Interviewer: The target is an acyl carrier protein from Bacillales: MTQTHVLTPNFESFASAVAERLNLDAEKIQPDAFWVRDVGVSSVDIVKVVMLIRQKFGVKVPTTAAGKIKTVQDAFQLLEGAFA

The starting design is a 94-residue minibinder: STFEERPVRVMERILDHPRPEVNRSRELTLTLAEVFQDVMEQEFGSAKAFENSLVNALENAAKKVKDPKVKKTLLKMAKLAKKLVKEEFADLNN

Predicted structure:
């Protein structure tokens, strides 16, 4: 059924949403980038990513999973796994 | 913007305030992830109901955290929340 719009995340749409929400250069949002070291956000800014995943994609991120987010791919995999 | 988007914007504005003394705090990050997601799950009939829920959640979290810098930060966030709710909902006349 192609007429039903299910919000199925892909990395590009996720990275674009993150860049817009955190006011970042999208070029910094690479799968292997570490949020704090490479992207340059504070560890508290990871909360914004968790909130974005909840708000835009409807996925609640458990606290234990939030604590394991180190790279951009870590966050995307949590989102992607909820839709798999 | 819709009423439901305004609570998320308030919480994001709280996070935007620079806090270099706790910018690497795992305890603060985990606490806020839990508190803000719990608030986001609720539906609010008014700006005041949202304000009360967010402020109470931040103050209750401040009672439970171990690091005094995190506790102080959460209490400051609760005070900031009161100000930001008033600003974000100022154009709603009730």
């Amino acid at each position: 059924m192609t007429q039903t719009h299910v919000l199925t995340p892909n990395f590009e749409s996720f990275a674009s949403a993150v860049a817009e929400r955190l006011n970042l250069d999208a070029e910094k949002i690479q799968p292997d980038a570490f949020w704090v070291r490479d992207v340059g956000v504070s560890s508290v800014d990871i909360v914004k990513v968790v909130m974005l995943i909840r708000q835009k994609f409807g996925v609640k991120v458990p606290t234990t999973a939030a604590g394991k987010i180190k790279t951009v791919q870590d966050a995307f995999q949590l989102l992607e796994g909820a839709f798999a | 913007s819709t009423f439901e988007e305004r609570p998320v914007r308030v919480m994001e504005r709280i996070l935007d305030h620079p806090r270099p003394e706790v910018n690497r705090s795992r305890e603060l990050t985990l606490t806020l992830a839990e508190v803000f997601q719990d608030v986001m799950e609720q539906e609010f009939g008014s700006a005041k109901a949202f304000e009360n829920s967010l402020v109470n959640a931040l103050e209750n979290a401040a009672k439970k955290v171990k690091d005094p810098k995190v506790k102080k930060t959460l209490l400051k966030m609760a005070k900031l929340a009161k100000k930001l709710v008033k600003e974000e909902f100022a154009d709603l006349n009730n």

How does it sit?

Designer: Its first two helices cover a hydrophobic patch formed by target V44, V47, V50 and M51, flanked by salt bridges to target R21, K48 and K60. Every structure here, like every gain, loss or tie, is computed rather than measured.

Interviewer: What does E5H/E12K/R24H/L30F do?

Designer: Binder E12 pairs with target R21, L30 rests on target T63 and A66, and the other two make little contact. The variant is predicted to be deleterious. K12 loses the salt bridge and F30 only grazes the target, suggesting mismatches of charge and shape.

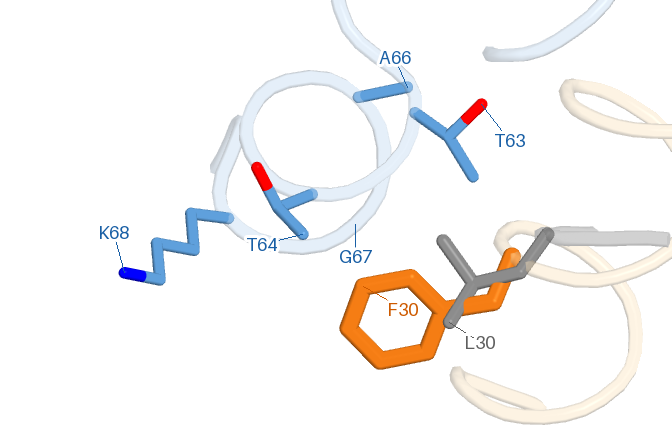
L30F near target T63 and A66, with the old side chain gray, the new one orange and target residues blue. The close-ups each come from a single predicted structure, whose polar contacts are dashed; only those that persist from model to model count as bonds in the text.

Interviewer: And E12K/L15D/T29I/A33F?

Designer: Besides the E12 bridge, this involves L15 on target V47 and K48, T29 bonded to target S43, and A33 near target V47. The prediction is strongly deleterious. No reliable placement emerges, though a charge facing the hydrophobic patch is a plausible culprit.

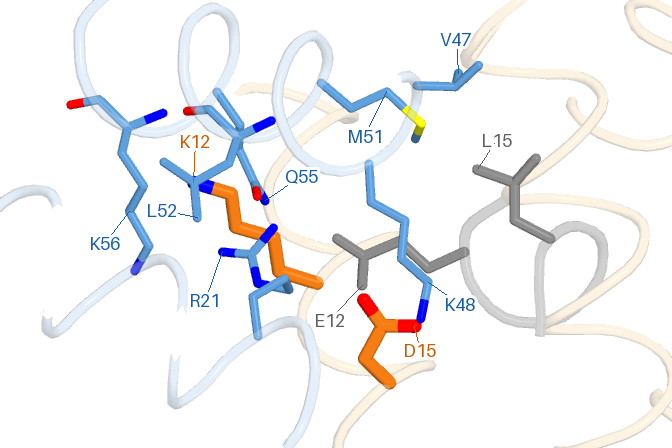
L15D and E12K, laid onto the earlier design's pose, near target R21, V47 and K48.

Interviewer: What about E12Q/Q37F?

Designer: E12 holds target R21, while Q37 touches target V50 and hydrogen-bonds to the target's V61 backbone. This pair is predicted to be strongly deleterious. Both the bridge and the hydrogen bond disappear, and phenylalanine's packing on target V50 apparently cannot compensate.

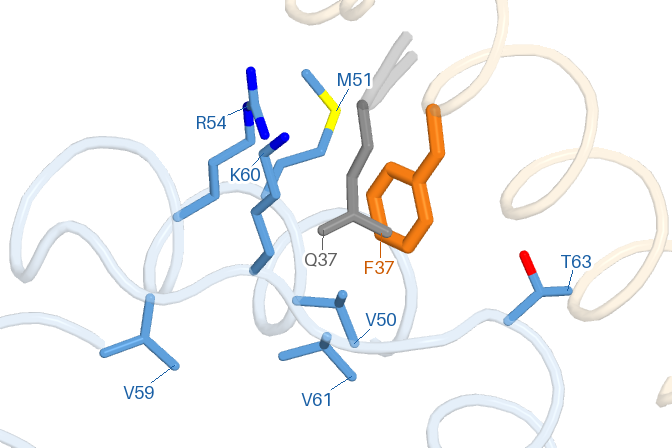
Q37F beside target V50 and V61.

Interviewer: How does N23D/A33I fare?

Designer: N23 makes backbone hydrogen bonds with target S43, and A33 scarcely reaches target V47, V50 and A66. The variant is predicted to be beneficial and becomes the working design. I33 packs against all three, probably filling a hydrophobic gap, while D23 bonds with target S43 and V44. Either change could supply the gain.

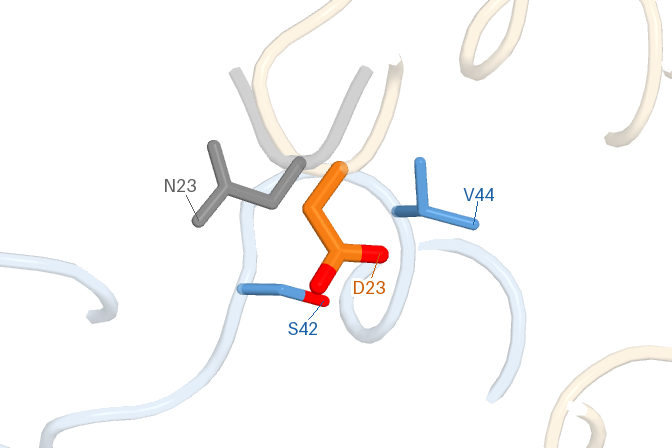
N23D beside target S42 and V44.

Interviewer: From there, what about L15Y/D23Q/R26T/T29G?

Designer: L15 lies on target V47 and K48, D23 and T29 bond to target S43, and R26 to target G67. The set is predicted to be strongly deleterious. Y15 packs on target V47 and M51, but the other three lose their hydrogen bonds, which likely loosens that end of the interface.

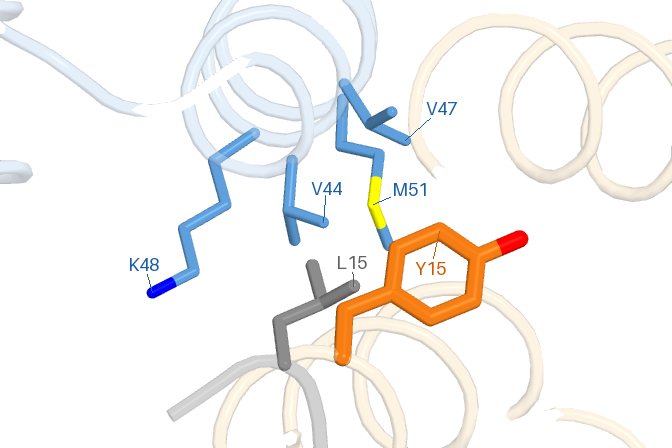
L15Y among target V47, K48 and M51.

Interviewer: And R26P/E41D?

Designer: R26 bonds to the target's G67 backbone, and E41 pairs with target R54 and K60. The predicted effect is about neutral, so the working design stays. D41 keeps both bridges, while P26 has no steady contact, suggesting that the arginine is dispensable.

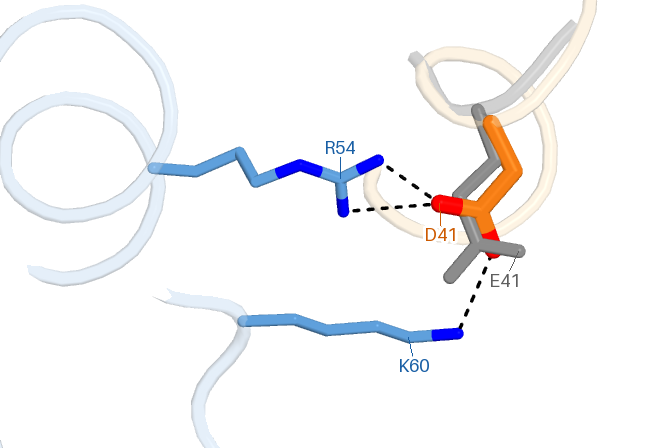
E41D with target R54 and K60.

Interviewer: What happens with R26H/L30I?

Designer: R26 contacts target G67, and L30 target T63. This is also predicted to be roughly neutral and is not kept. Both new residues touch target G67, and I30 retains target T63, so packing at this edge seems adaptable.

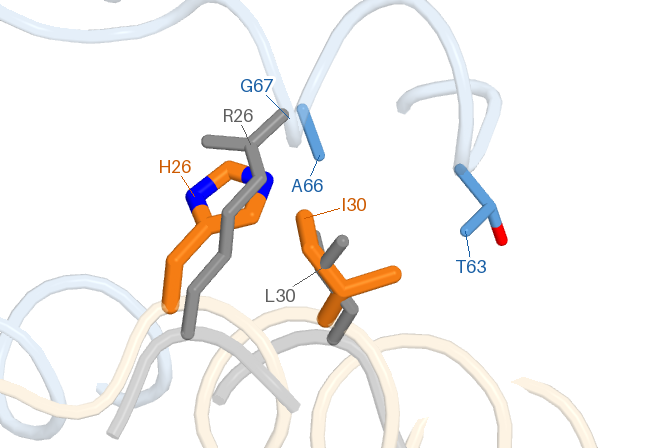
L30I and R26H near target T63 and G67.

Interviewer: How about E12D/L15I/L32H/Q37D?

Designer: E12 pairs with target R21, both leucines touch target V47, and Q37 bonds to target V61. The prediction is strongly deleterious. I15 and H32 still reach target V47, but D12 loses its bridge, and D37 trades its backbone bond for bridges to target R54 and K60. The aspartates may be too short, or histidine too polar for the patch.

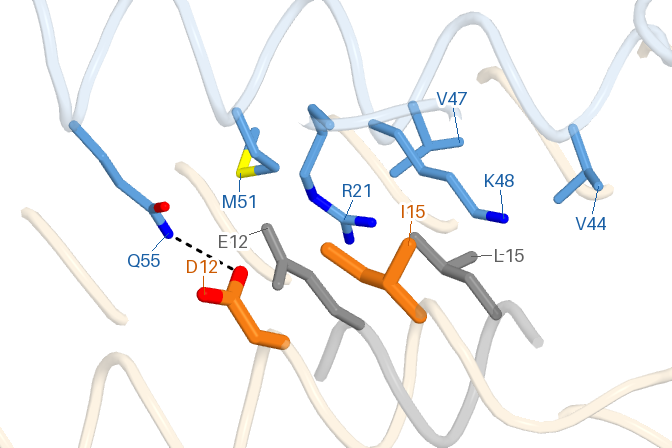
L15I and E12D near target R21, V47 and K48.

Interviewer: And E12R/L15V/I33M/M40Q?

Designer: E12 faces target R21, L15 and I33 meet target V47, and M40 lies against target M51, R54 and Q55. The variant is predicted to be deleterious. M33 keeps its packing, but V15 leaves target V47 and Q40 packs only on target R54. R12 sits close to target R21, so repulsion may contribute.

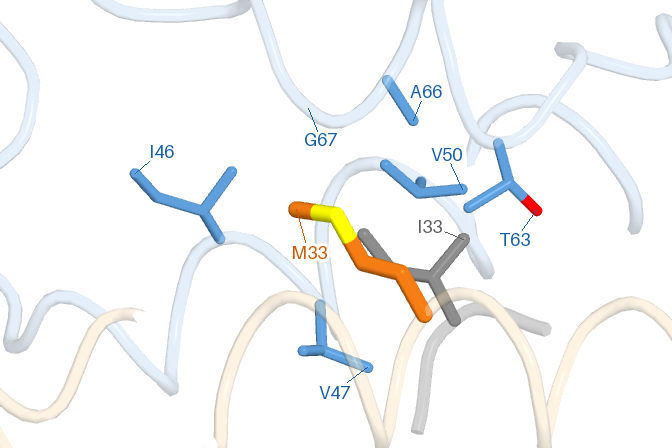
I33M among target I46, V47, V50 and A66.

Interviewer: What does L28V/I33L/E34I/E41Q give?

Designer: L28 touches target V44, I33 sits on the hydrophobic patch, E34 grazes target T63, and E41 bridges to target R54 and K60. Together the changes are predicted to be strongly deleterious. The binder has no dependable pose, so contacts cannot explain why, although Q41 lacks the charge for those bridges.

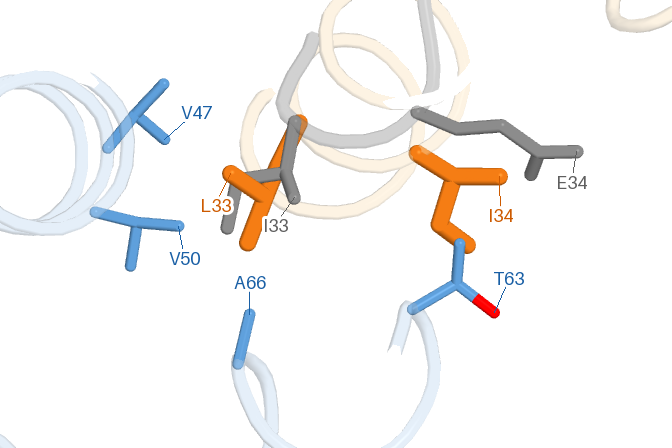
I33L and E34I near target V47, V50 and T63.

Interviewer: And D23E/Q37E?

Designer: D23 bonds with target S43 and V44, and Q37 with target V61. The pair is predicted to be about neutral and is set aside. E23 keeps backbone bonds to both partners. E37 loses its hydrogen bond but takes over the bridge to target R54 from binder E41, perhaps an even exchange.

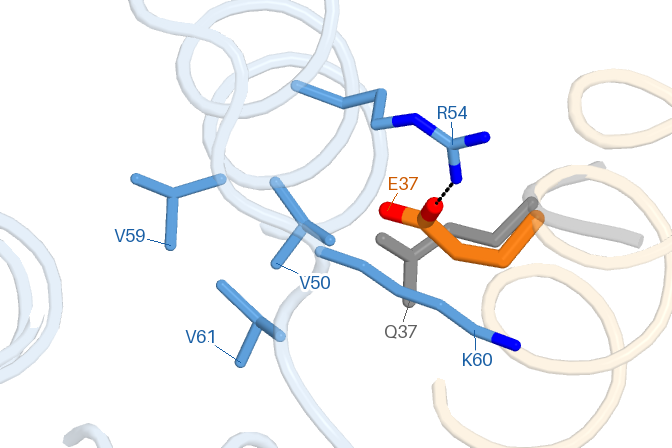
Q37E near target V50, R54 and K60.

Interviewer: What about E12Y/R19Q/E34D/M40I?

Designer: E12 and R19 pair with target R21 and D45 respectively, E34 is near target T63, and M40 covers target M51, R54 and Q55. The prediction is close to neutral, leaving the working design unchanged. Both bridges go, and I40 touches only target R54. However, Y12 spreads over target R21, K48 and M51 and bonds to the target's L52 backbone, while D34 bonds to target T63, plausibly offsetting the losses.

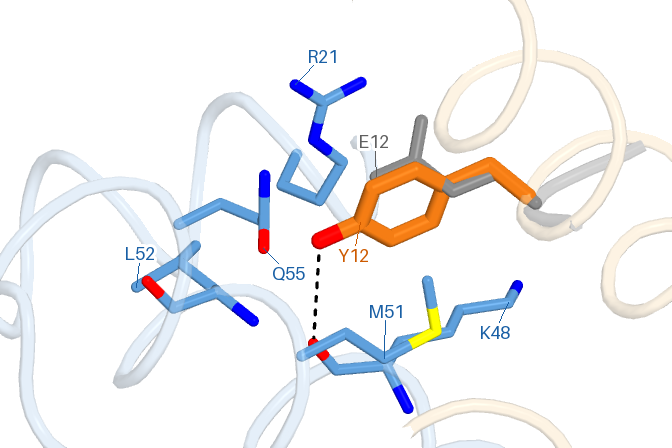
E12Y among target R21, K48, M51 and L52.

Interviewer: How does D23Y/I33L do?

Designer: D23 bonds with target S43 and V44, and I33 meets target V47, V50 and A66. This is predicted to be deleterious. L33 keeps the same partners, whereas Y23 rests on target S42 without the hydrogen bonds, making it the likelier cause.

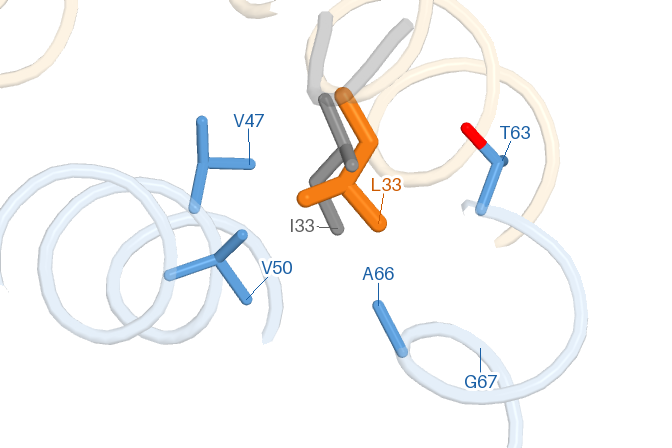
I33L among target V47, V50 and A66.

Interviewer: And L32V/E34H?

Designer: L32 lies against target V47, and E34 skims target T63. The predicted effect is deleterious. Both replacements keep those contacts, so the cause is unclear, though elsewhere binder D38 loses its bridge to target K60.

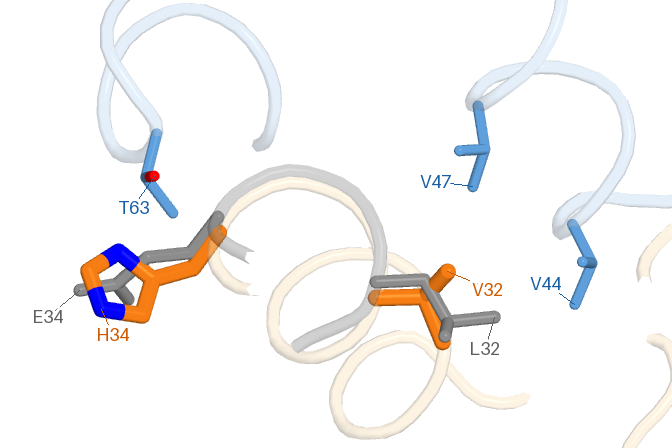
L32V and E34H near target V47 and T63.

Interviewer: What about P18Y/M40Q/P68K/A90P?

Designer: Only M40 has steady contacts, with target M51, R54 and Q55. The variant is predicted to be beneficial and becomes the working design. Q40 packs on target M51 and R54 and bonds to the former's backbone, while binder V22 gains target V44. The bond may help, but M40Q also appears in a deleterious variant, and the other changes could act through the binder's shape.

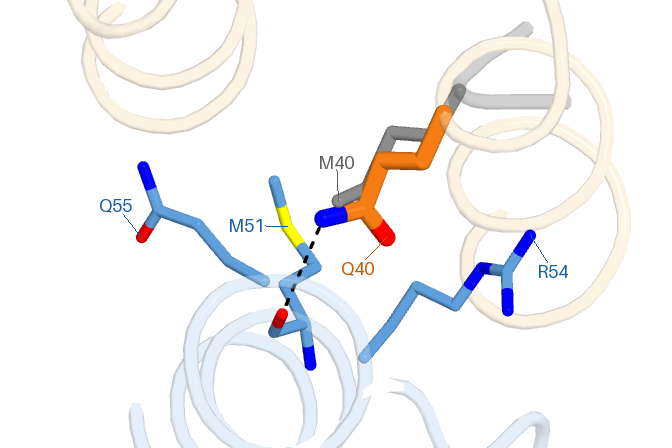
M40Q beside target M51, R54 and Q55.

Interviewer: And E5M/R19Q/D23Y/Q37N?

Designer: E5 grazes target Q55, R19 pairs with target D45, D23 bonds to target S42, S43 and V44, and Q37 touches target V50, K60 and V61. The set is predicted to be strongly deleterious. M5 packs on target Q55 and N37 keeps the bond to target V61, though with less packing. Q19 and Y23 give up the polar network around target S42 to D45, probably a major cost.

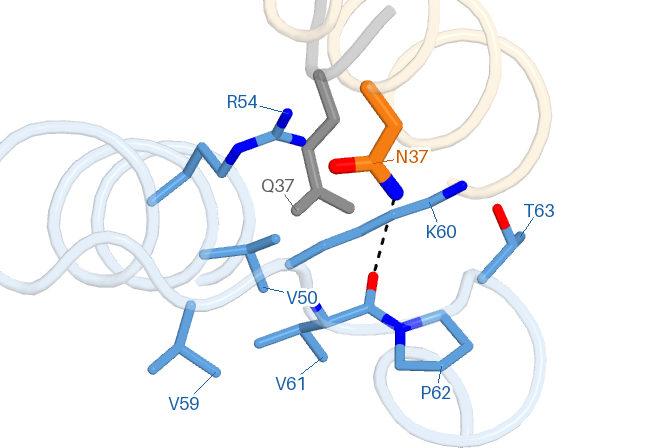
Q37N near target V50, K60 and V61.

Interviewer: Which design comes out best?

Designer: The one carrying P18Y/N23D/A33I/M40Q/P68K/A90P, predicted to be far better than the start, with a confidently modelled interface: STFEERPVRVMERILDHYRPEVDRSRELTLTLIEVFQDVQEQEFGSAKAFENSLVNALENAAKKVKDKKVKKTLLKMAKLAKKLVKEEFPDLNN

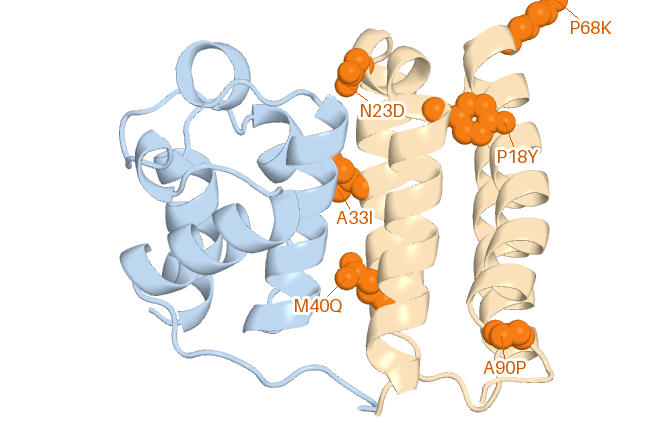
The final complex, with the target pale blue, the binder pale orange and side chains that differ from the start as orange spheres.

Interviewer: What does this target want from a binder?

Designer: The predictions favor a hydrophobic centre, with binder M11, L15, I33 and F36 covering target V47, M51 and A66. At one end, they favor aspartate or glutamate at binder position 23, bonding around target S43 and V44. At the other, binder Q37 and Q40 reach the target's backbone, and D38 and E41 meet target K60. Binder E12 and D16 complement target R21 and K48, though tyrosine at 12 appears tolerated, and binder position 26 is permissive.

They disfavor variants with a positive charge at binder position 12, aspartate at 15, tyrosine or glutamine at 23, or an aromatic or shortened side chain at 37. Since the changes always come in groups, each preference remains an inference.